The starting design is an antibody Fv, made of a VH and a VL domain, set against an oxidoreductase from Acidianus.

Target: MELIITLEGSSENPNIKIGDQTITAKEAYNKGPLYAFYISIPHCILMITNEILNRENKAFDFKIVAKYKLKEDIAYFGNFVIDHIDIDIISNYDSEYLKNLIEIIKSQCPIYLSLSDKININYSST

Starting design: VH: EVKLLESGGGLVKPGGSLKLSCTASGITLSKYYLSWVRQIPEKRLEWVASIEPDGTTDYPDSVAGRFTISRDNVRNILYLQMSSLRSEDTALYYCARLSSLQYWGQGTLVTVSS VL: DIVMTQAAFSNPVTLGTSASISCRSTKSLVDSLGATFLYWYLQKPGQSPQLLIYQALFLNSGVPNRFSSSGSGTDFTLRISRVEAEDVGVYYCAQRFELPMTFGGGTKLEIK

Structure prediction before any mutation:
């Protein structure tokens, strides 16, 4: 069982696709703590990516697909526990650049540094 | 592989009693929220009982006081004790784990008829 | 009790096209944390119900991503893109926002 979230557009207020709906990050954060949890992880990665590209004077053209994989429900009320999060960073930059970018993100992103055992980051070069 | 199997259905007269069983393999029933759900043939599904890991039980008003859900943790069996049965209790009765990972049995038919 | 309302039949659809199934609740299903306690089930002929969508957002394992859900706190839609013959059956919405858990009356998906 998984939740798939796609972020694209500006880094500060990206468009968030969830199921058949598209809302902005600002709208998603207003839906409560669960949405804040789902959005903040890939959103932080997108914002750090923008900062890295700005330092290098490169165009920011990135899309993030985050897949939240659930653990087996362990008890009570139909609640769930996240097992791990697969992040795919999608861009038209070449694979060598994206590979190096991911290493910089892993060294600088406070959410990744705090939760690294739960977060897998990959890339797709278009 | 998780399997849930209901048994104990049959024909019973109004006012009678019947005890349904749900045997489980591949799952420890005491860890999960468990339910009985019934379906009047080709009609609406109706939740009729639940039991939580801590043993708390719940029932809708339609069966409260007549049905009792229970669990044998040693034998890994879920039960539904039905009493004071009425014709409107005629249905296919499913045993189900209705958490995020859901499993349903195939159901056992209860027919309440004169 | 929260009443869940569905039409008994969908508009017939051609294989490979999209279908939509509507559900309405008499009360908002959104809790204080932002979770939506709406569930979608498919009952294929001769089978027990199977979960398609958990808490409005989560696809159950083995459910293809051509199934999706949208809606507000009281109005919900299950969308099926590229309908296949195996999608035939009765679709139920359900709520677990409060006890008693309640189901809609079901919507039969019809293929032309």
């Amino acid at each position: 069982m998984e939740l798939i979230i796609t972020l694209e557009g500006s880094s500060e207020n990206p468009n968030i696709k969830i199921g058949d709906q598209t809302i902005t990050a600002k709208e998603a954060y207003n839906k409560g703590p669960l949405y804040a949890f789902y959005i903040s992880i890939p959103h932080c990665i997108l914002m750090i990516t923008n900062e890295i590209l700005n330092r290098e004077n490169k165009a920011f053209d990135f899309k993030i697909v985050a897949k939240y994989k659930l653990k087996e429900d362990i008890a009570y009320f139909g609640n769930f526990v996240i097992d791990h999060i697969d992040i795919d960073i999608i861009s038209n930059y070449d694979s060598e650049y994206l590979k190096n970018l991911i290493e910089i993100i892993k060294s600088q992103c406070p959410i990744y540094l705090s939760l690294s055992d739960k977060i897998n980051i990959n890339y797709s070069s278009t | 592989e998780v399997k849930l199997l209901e048994s104990g259905g049959g024909l019973v007269k109004p006012g009678g009693s019947l005890k349904l069983s749900c045997t489980a393999s591949g799952i420890t029933l005491s860890k999960y929220y468990l339910s009985w759900v019934r379906q009047i043939p080709e009609k609406r599904l109706e939740w009729v009982a639940s039991i939580e890991p801590d043993g708390t039980t719940d029932y809708p008003d339609s069966v409260a006081g007549r049905f009792t859900i229970s669990r044998d943790n040693v034998r890994n069996i879920l039960y539904l004790q039905m009493s004071s049965l009425r014709s409107e209790d005629t249905a296919l009765y499913y045993c189900a784990r209705l958490s995020s990972l859901q499993y349903w049995g195939q159901g056992t038919l209860v027919t309440v008829s004169s | 009790d929260i009443v869940m309302t569905q039409a008994a039949f969908s508009n017939p659809v051609t294989l490979g096209t999209s279908a939509s199934i509507s559900c309405r609740s008499t009360k908002s299903l959104v809790d204080s944390l932002g979770a939506t306690f709406l569930y979608w089930y498919l009952q294929k002929p001769g089978q027990s119900p199977q979960l398609l969508i958990y808490q409005a957002l989560f696809l159950n394992s083995g459910v293809p991503n051509r199934f999706s859900s949208s809606g507000s706190g009281t109005d919900f839609t299950l969308r099926i893109s590229r309908v296949e013959a195996e999608d035939v059956g009765v679709y139920y919405c359900a709520q677990r926002f409060e006890l008693p858990m309640t189901f809609g009356g079901g919507t039969k998906l019809e293929i032309k």

Residues are numbered sequentially along each chain, not by an antibody scheme. In VL, CDR-L2 lies against the target's N-terminal strand, with Phe58 among hydrophobic target residues that include Met1, Leu3, Leu70 and Phe80. CDR-L1 meets a helix at target Leu34, and the VL framework rests against target Asp20 and Gln21. VH holds the target's Glu72 to Ile74 stretch, with a salt bridge from VH Arg97 to Glu72.

All structures and binding changes here are computed predictions, and none has been checked by experiment. Each design is compared with the template, the best design up to that point.

## Design 1: VL 32

What does VL S32G do in CDR-L1?

Result: Predicted affinity is essentially unchanged. Serine only brushes target Pro33, and glycine does the same, so the hydroxyl seems to contribute little. The starting design remains the template.

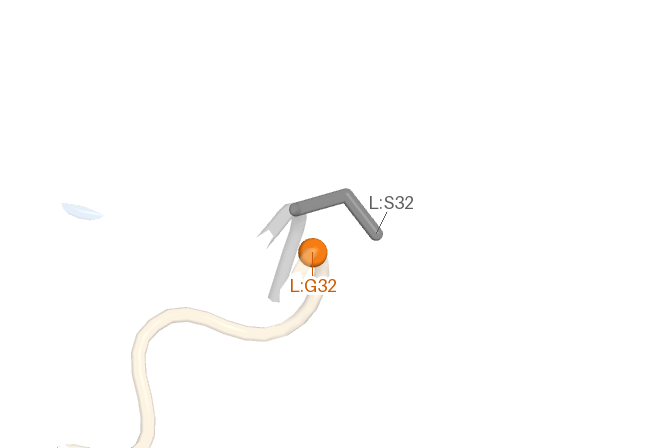
VL S32G has no target residue near enough to draw; in all close-ups the old side chain is gray, the new one orange and target residues blue. The close-ups each come from a single predicted structure, whose polar contacts are dashed; the description keeps to bonds found in a majority of the models.

## Design 2: VH 99 and VL 58

How does the interface respond to VH S99D + VL F58R?

Result: The modelled interface deteriorates sharply, and the Fv can no longer be placed reliably on the target. In the template, VH Ser99 hydrogen-bonds to target Asp73, and VL Phe58 fills a hydrophobic patch. Aspartate could repel the target's acidic stretch, and arginine would bring a charge among nonpolar side chains. Either could be responsible, and neither is kept.

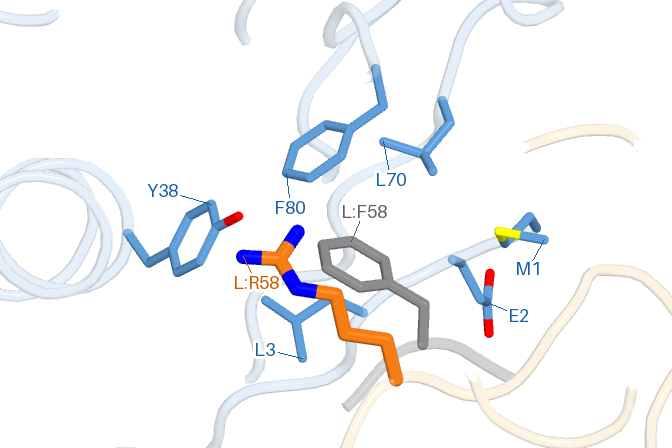
VL F58R, laid onto the earlier design's pose, is shown with target Met1, Glu2, Leu3, Tyr38, Leu70 and Phe80.

## Design 3: VH 52 and VL 33

What follows from VH E52Q + VL L33Y?

Result: The design is predicted to bind about as well as the template, which stays. Neither residue at VH 52, in CDR-H2, makes a lasting target contact. VL Tyr33 gives up leucine's packing against target Leu34 but keeps the hydrogen bond between their backbones, suggesting that the main chain matters more here.

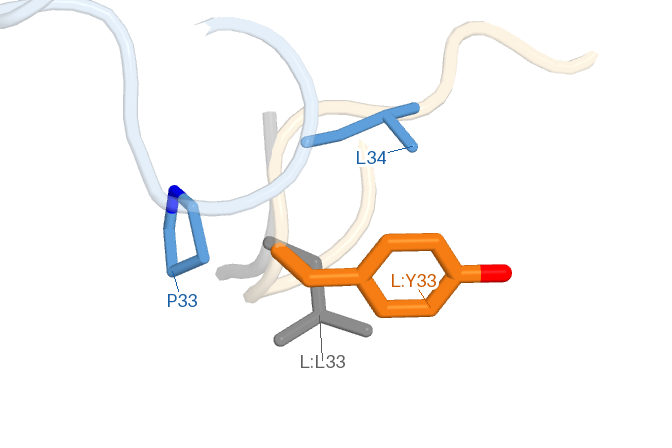
VL L33Y is shown beside target Pro33 and Leu34.

## Design 4: VH 32 and VL 61

What is the effect of VH Y32M + VL S61T?

Result: Predicted affinity holds level. In CDR-H1, VH Tyr32 hydrogen-bonds to target Glu72 and leans on Ile74, whereas methionine only grazes Ile74. VL Thr61 retains a hydroxyl and, like serine, bonds to the backbone of target Met1. Elsewhere, VL Ser70 loses its packing with target Gln21. These losses appear tolerable, but the template is unchanged.

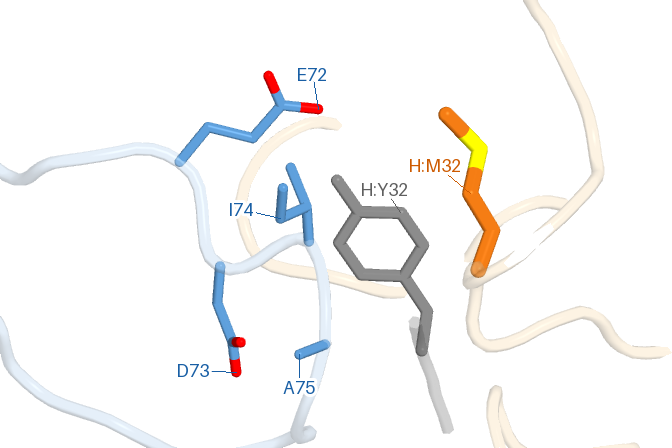
VH Y32M is shown with target Glu72, Asp73, Ile74 and Ala75.

## Design 5: VH 32 and VH 57

How does VH Y32D + VH T57A compare?

Result: The modelled interface is neither better nor worse. VH Asp32 makes only glancing contact with target Ile74, and VH Ser99 stops packing against target Asp73. VH 57 has no persistent contact before or after. With two unlike replacements tolerated, Tyr32 looks dispensable in this pose. The template stays.

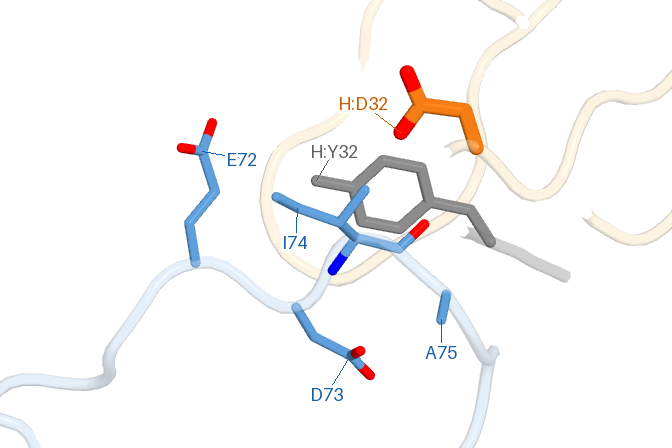
VH Y32D is shown against the target stretch from Glu72 to Ala75.

## Design 6: VH 52 and VL 32

What happens with VH E52Y + VL S32L?

Result: There is no clear shift in predicted affinity. VH Tyr52 just reaches target Phe77, and VL Leu32 skims target Pro33 as serine did. VH Ser100 loses a backbone hydrogen bond to target Asp73. The added bulk finds little to hold at these peripheral sites and is not carried forward.

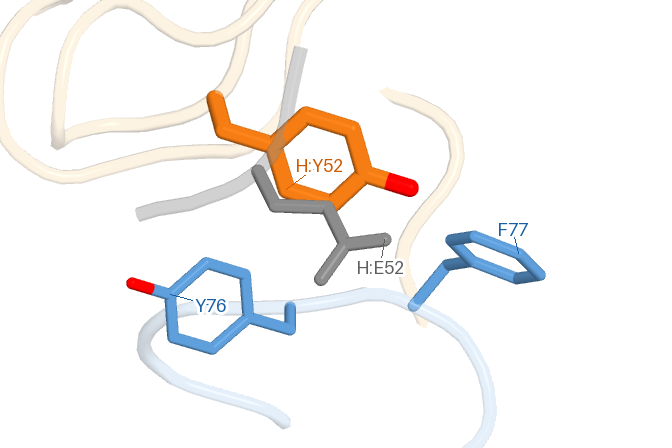
VH E52Y is shown near target Tyr76 and Phe77.

## Design 7: VL 57 and VL 59

What does VL L57Y + VL L59M do in CDR-L2?

Result: Predicted affinity increases greatly, and this design becomes the template. Tyr57 sits against target Ile18 and Tyr35, as leucine did, and Met59 preserves the backbone hydrogen bond to target Glu2. VL Phe37 gains contact with target Phe80, while VL Leu33 loses its packing with target Leu34.

Such similar contacts do not explain so large a gain. The broader ring may fill the space between the target's strand and helix better, but this design cannot separate the two substitutions.

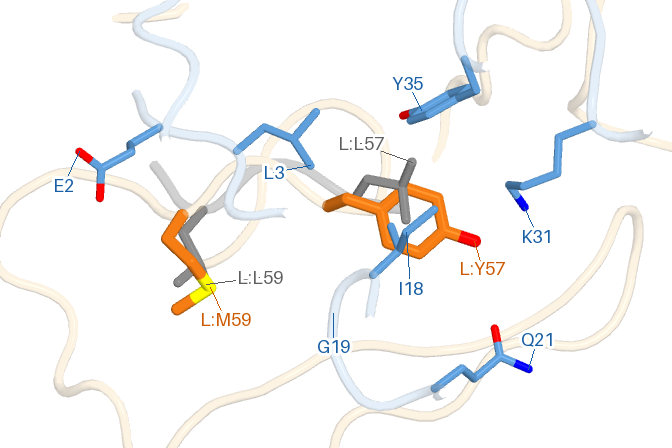
VL L57Y + VL L59M is shown with target Glu2, Leu3, Ile18, Gly19, Gln21, Lys31 and Tyr35.

## Design 8: VL 58 and VL 98

Where does VL F58W + VL E98L lead?

Result: The design and the template are about equal by the score. Trp58 keeps phenylalanine's contacts with target Met1, Glu2, Leu3 and Leu70, adds Tyr38 and Tyr68, and loses Phe80. In CDR-L3, position 98 trades a faint contact with target Phe77 for one with Tyr76. The hydrophobic patch apparently accepts a larger ring without rewarding it. Neither substitution is kept.

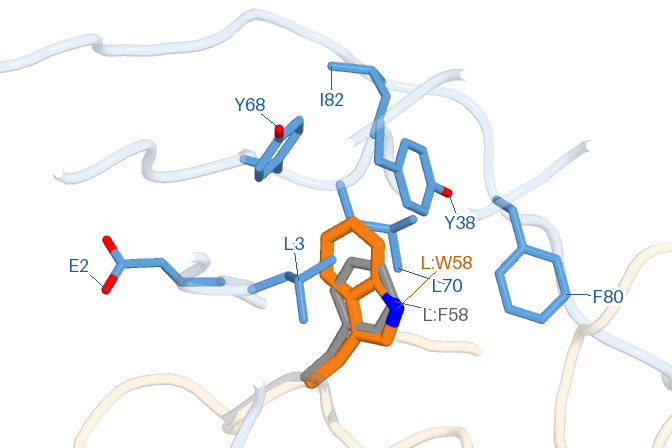
VL F58W is shown among target Glu2, Leu3, Tyr38, Tyr68, Leu70, Phe80 and Ile82.

## Design 9: VL 54 and VL 58

What comes of VL Y54S + VL F58I?

Result: The design is predicted to bind more tightly and becomes the template. Framework Tyr54 had lain against target Met1 and Leu70 and hydrogen-bonded to Asp73, while serine contacts Phe80 instead. Ile58 keeps Met1, Leu70 and Phe80 but lets go of Glu2 and Leu3.

Nearby, VL Gln55 gains a hydrogen bond to the backbone of target Gly78, VL Tyr57 gains one to target Gln21, and VH Ser100 meets target Phe80. VH Tyr33 loses its hold on target Ile74 and Ala75, and VH Ser99 its packing with Asp73. The smaller side chains may let the Fv settle differently, though neither can be credited alone.

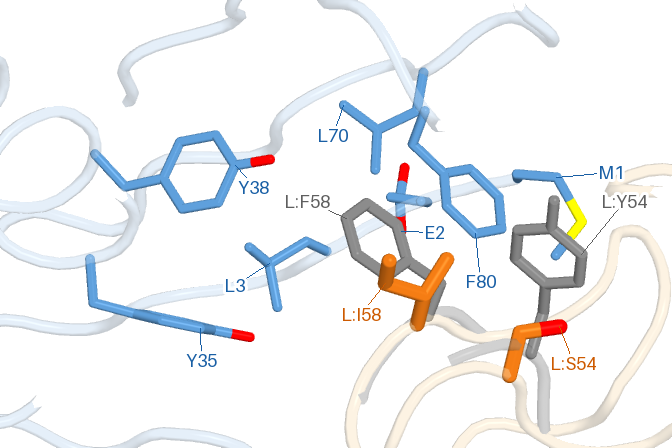
VL Y54S + VL F58I is shown with target Met1, Glu2, Leu3, Tyr35, Tyr38, Leu70 and Phe80.

## Design 10: VL 57 and VL 58

What if VL Y57L + VL I58F restores the starting residues at both sites?

Result: Predicted affinity decreases steeply, so the template stands. Leu57 contacts target Ile18 and Tyr35 but cannot make tyrosine's hydrogen bond to Gln21. VL Gly71 also loses its backbone bond to that glutamine. Phe58 adds contacts with target Leu3 and Tyr38, so touching more residues does not ensure a better modelled fit.

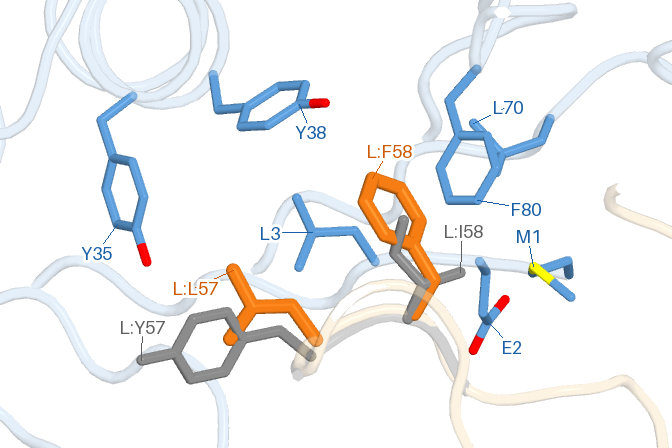
VL Y57L + VL I58F is shown with target Met1, Glu2, Leu3, Tyr35, Tyr38, Leu70 and Phe80.

## Design 11: VL 57

What does VL Y57I do on its own?

Result: The design is predicted to bind much more weakly and is set aside. Isoleucine retains target Ile18 and reaches Leu3, but the hydrogen bonds from VL 57 and VL Gly71 to target Gln21 again disappear. This isolates position 57. Together with the leucine designs, it suggests that the site wants tyrosine's ring, its hydroxyl or both, and that hydrophobicity alone is not enough.

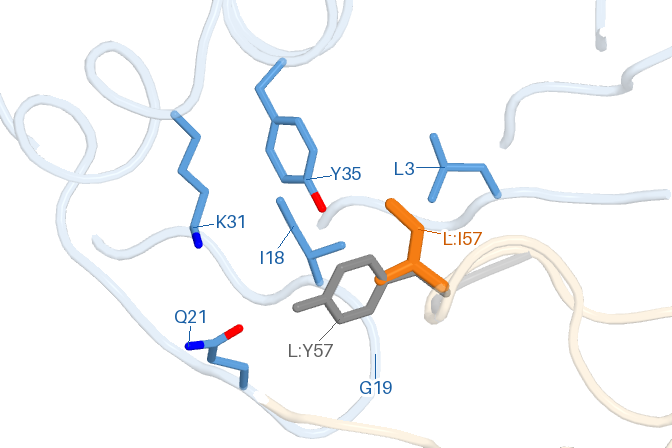
VL Y57I is shown with target Leu3, Ile18, Gly19, Gln21, Lys31 and Tyr35.

## Design 12: VL 34

How does VL G34S fare in CDR-L1?

Result: The modelled interface deteriorates, and glycine stays. Gly34 lies lightly against target Lys31 and Tyr35, while serine presses on Lys31 and Gly32. The added contact does not explain the loss. Space beside the helix may be tight, or the loop may need a backbone shape that glycine adopts most easily.

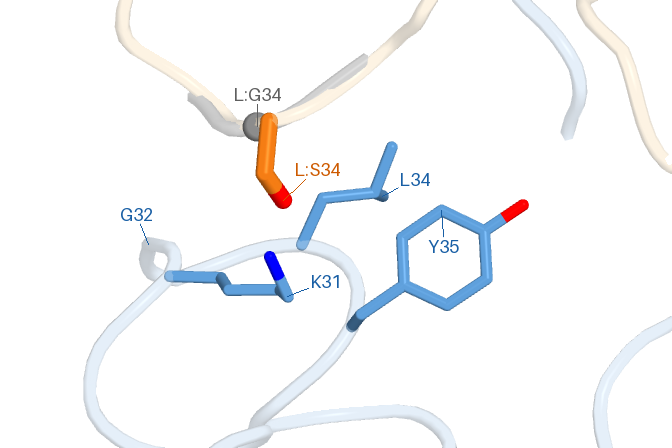
VL G34S is shown beside target Lys31, Gly32, Leu34 and Tyr35.

## Design 13: VH 98

What changes with VH L98N in CDR-H3?

Result: Predicted affinity increases, making this the new template. Leucine had no stable target contact, and asparagine only brushes target Glu72 and Ile74. Its neighbours change more. VH Ser99 gains a hydrogen bond to the backbone of target Gly78, and VH Ser100 bonds to target Glu72 through both backbone and side chain.

In exchange, VH Ser100 leaves target Phe80, and VL Asn60 and Ser61 release target Met1. Asparagine probably acts indirectly, positioning the loop so that its serines meet polar partners.

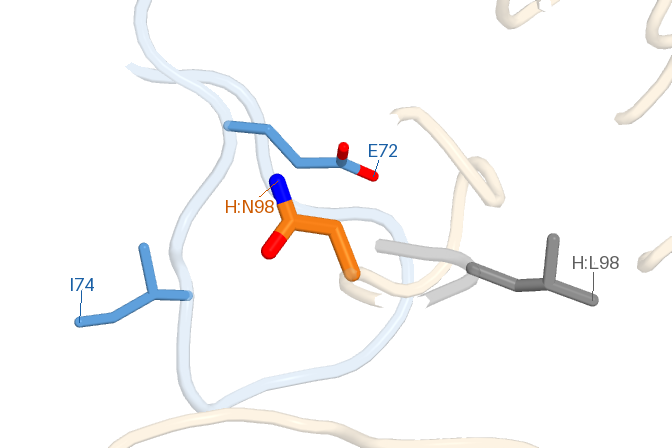
VH L98N is shown with target Glu72 and Ile74.

## Design 14: VL 34

What is the effect of VL G34F?

Result: The design is far inferior by the score and is dropped. Phenylalanine rests against target Lys31, but VL Leu33 loses its backbone hydrogen bond to target Leu34, and VL Ser54 parts from target Phe80. As with serine, a side chain here seems to disturb the loop's fit against the helix, and the bulkier one costs more.

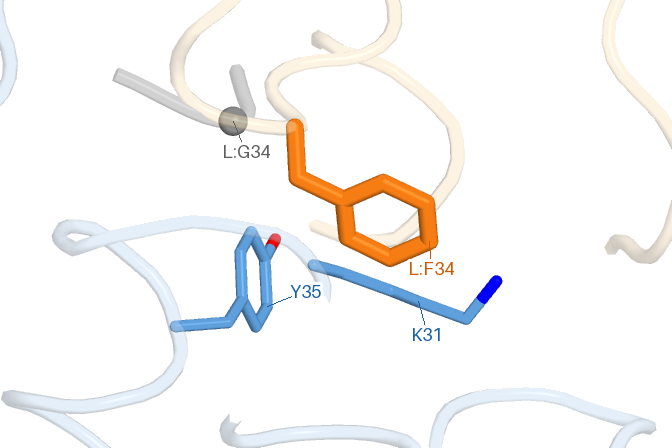
VL G34F is shown with target Lys31 and Tyr35.

## Design 15: VH 33 and VH 100

What does VH Y33V + VH S100V do?

Result: Predicted affinity decreases, and the template is retained. In the template, VH Tyr33 lies against target Phe77 and has regained its backbone bond to Ile74, whereas valine merely grazes Ala75. VH Val100 contacts target Phe80 but loses serine's bonds to Glu72.

VH Ser99 also loses Glu72, and VL Phe37 and Arg96 lose target Phe77. Renewed contacts from VL Asn60 and Ser61 to target Met1 apparently do not compensate. Either substitution could account for the decline.

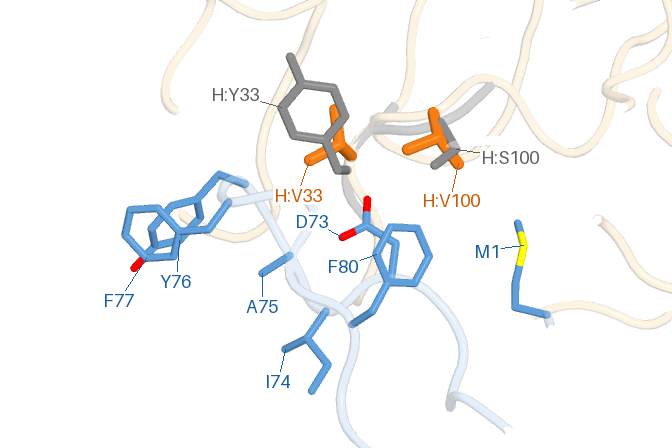
VH Y33V + VH S100V is shown with target Met1, Asp73, Ile74, Ala75, Tyr76, Phe77 and Phe80.

## The final design

Design 13 is the best overall, carrying VH L98N and VL Y54S + L57Y + F58I + L59M. It is predicted to bind much more tightly than the starting design, and its interface is modelled with confidence.

Final design: VH: EVKLLESGGGLVKPGGSLKLSCTASGITLSKYYLSWVRQIPEKRLEWVASIEPDGTTDYPDSVAGRFTISRDNVRNILYLQMSSLRSEDTALYYCARNSSLQYWGQGTLVTVSS VL: DIVMTQAAFSNPVTLGTSASISCRSTKSLVDSLGATFLYWYLQKPGQSPQLLISQAYIMNSGVPNRFSSSGSGTDFTLRISRVEAEDVGVYYCAQRFELPMTFGGGTKLEIK

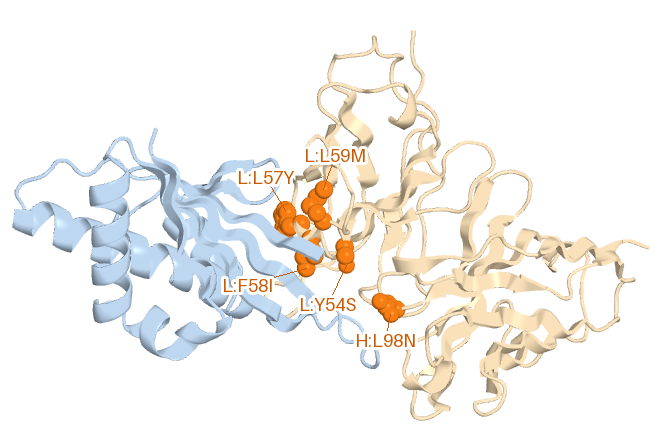
The whole final complex has the target in pale blue, the binder in pale orange and the side chains that differ from the start as orange spheres.

## What this target wants

The predictions favor an interface built around CDR-L2. Its clearest preference is tyrosine at VL 57, against target Ile18 and near Gln21. VL 58 suits a hydrophobic side chain facing target Met1, Leu70 and Phe80, with isoleucine favored when paired with a small serine at VL 54. Backbone hydrogen bonds link VL 59 to target Glu2, VL 33 to target Leu34, and the VL framework to target Asp20 and Gln21.

In VH, the predictions favor asparagine at 98 and serines at 99 and 100, which offer hydrogen bonds to target Glu72 and the Gly78 backbone. VH Tyr33, with VL Phe37 and Arg96, surrounds target Phe77. VH 32, VH 52 and VL 32 appear permissive.

The predictions disfavor leucine or isoleucine at VL 57 and replacing glycine at VL 34. They also weigh against charges at VH 99 and VL 58, and valines at VH 33 and VH 100, though these were tested only as pairs.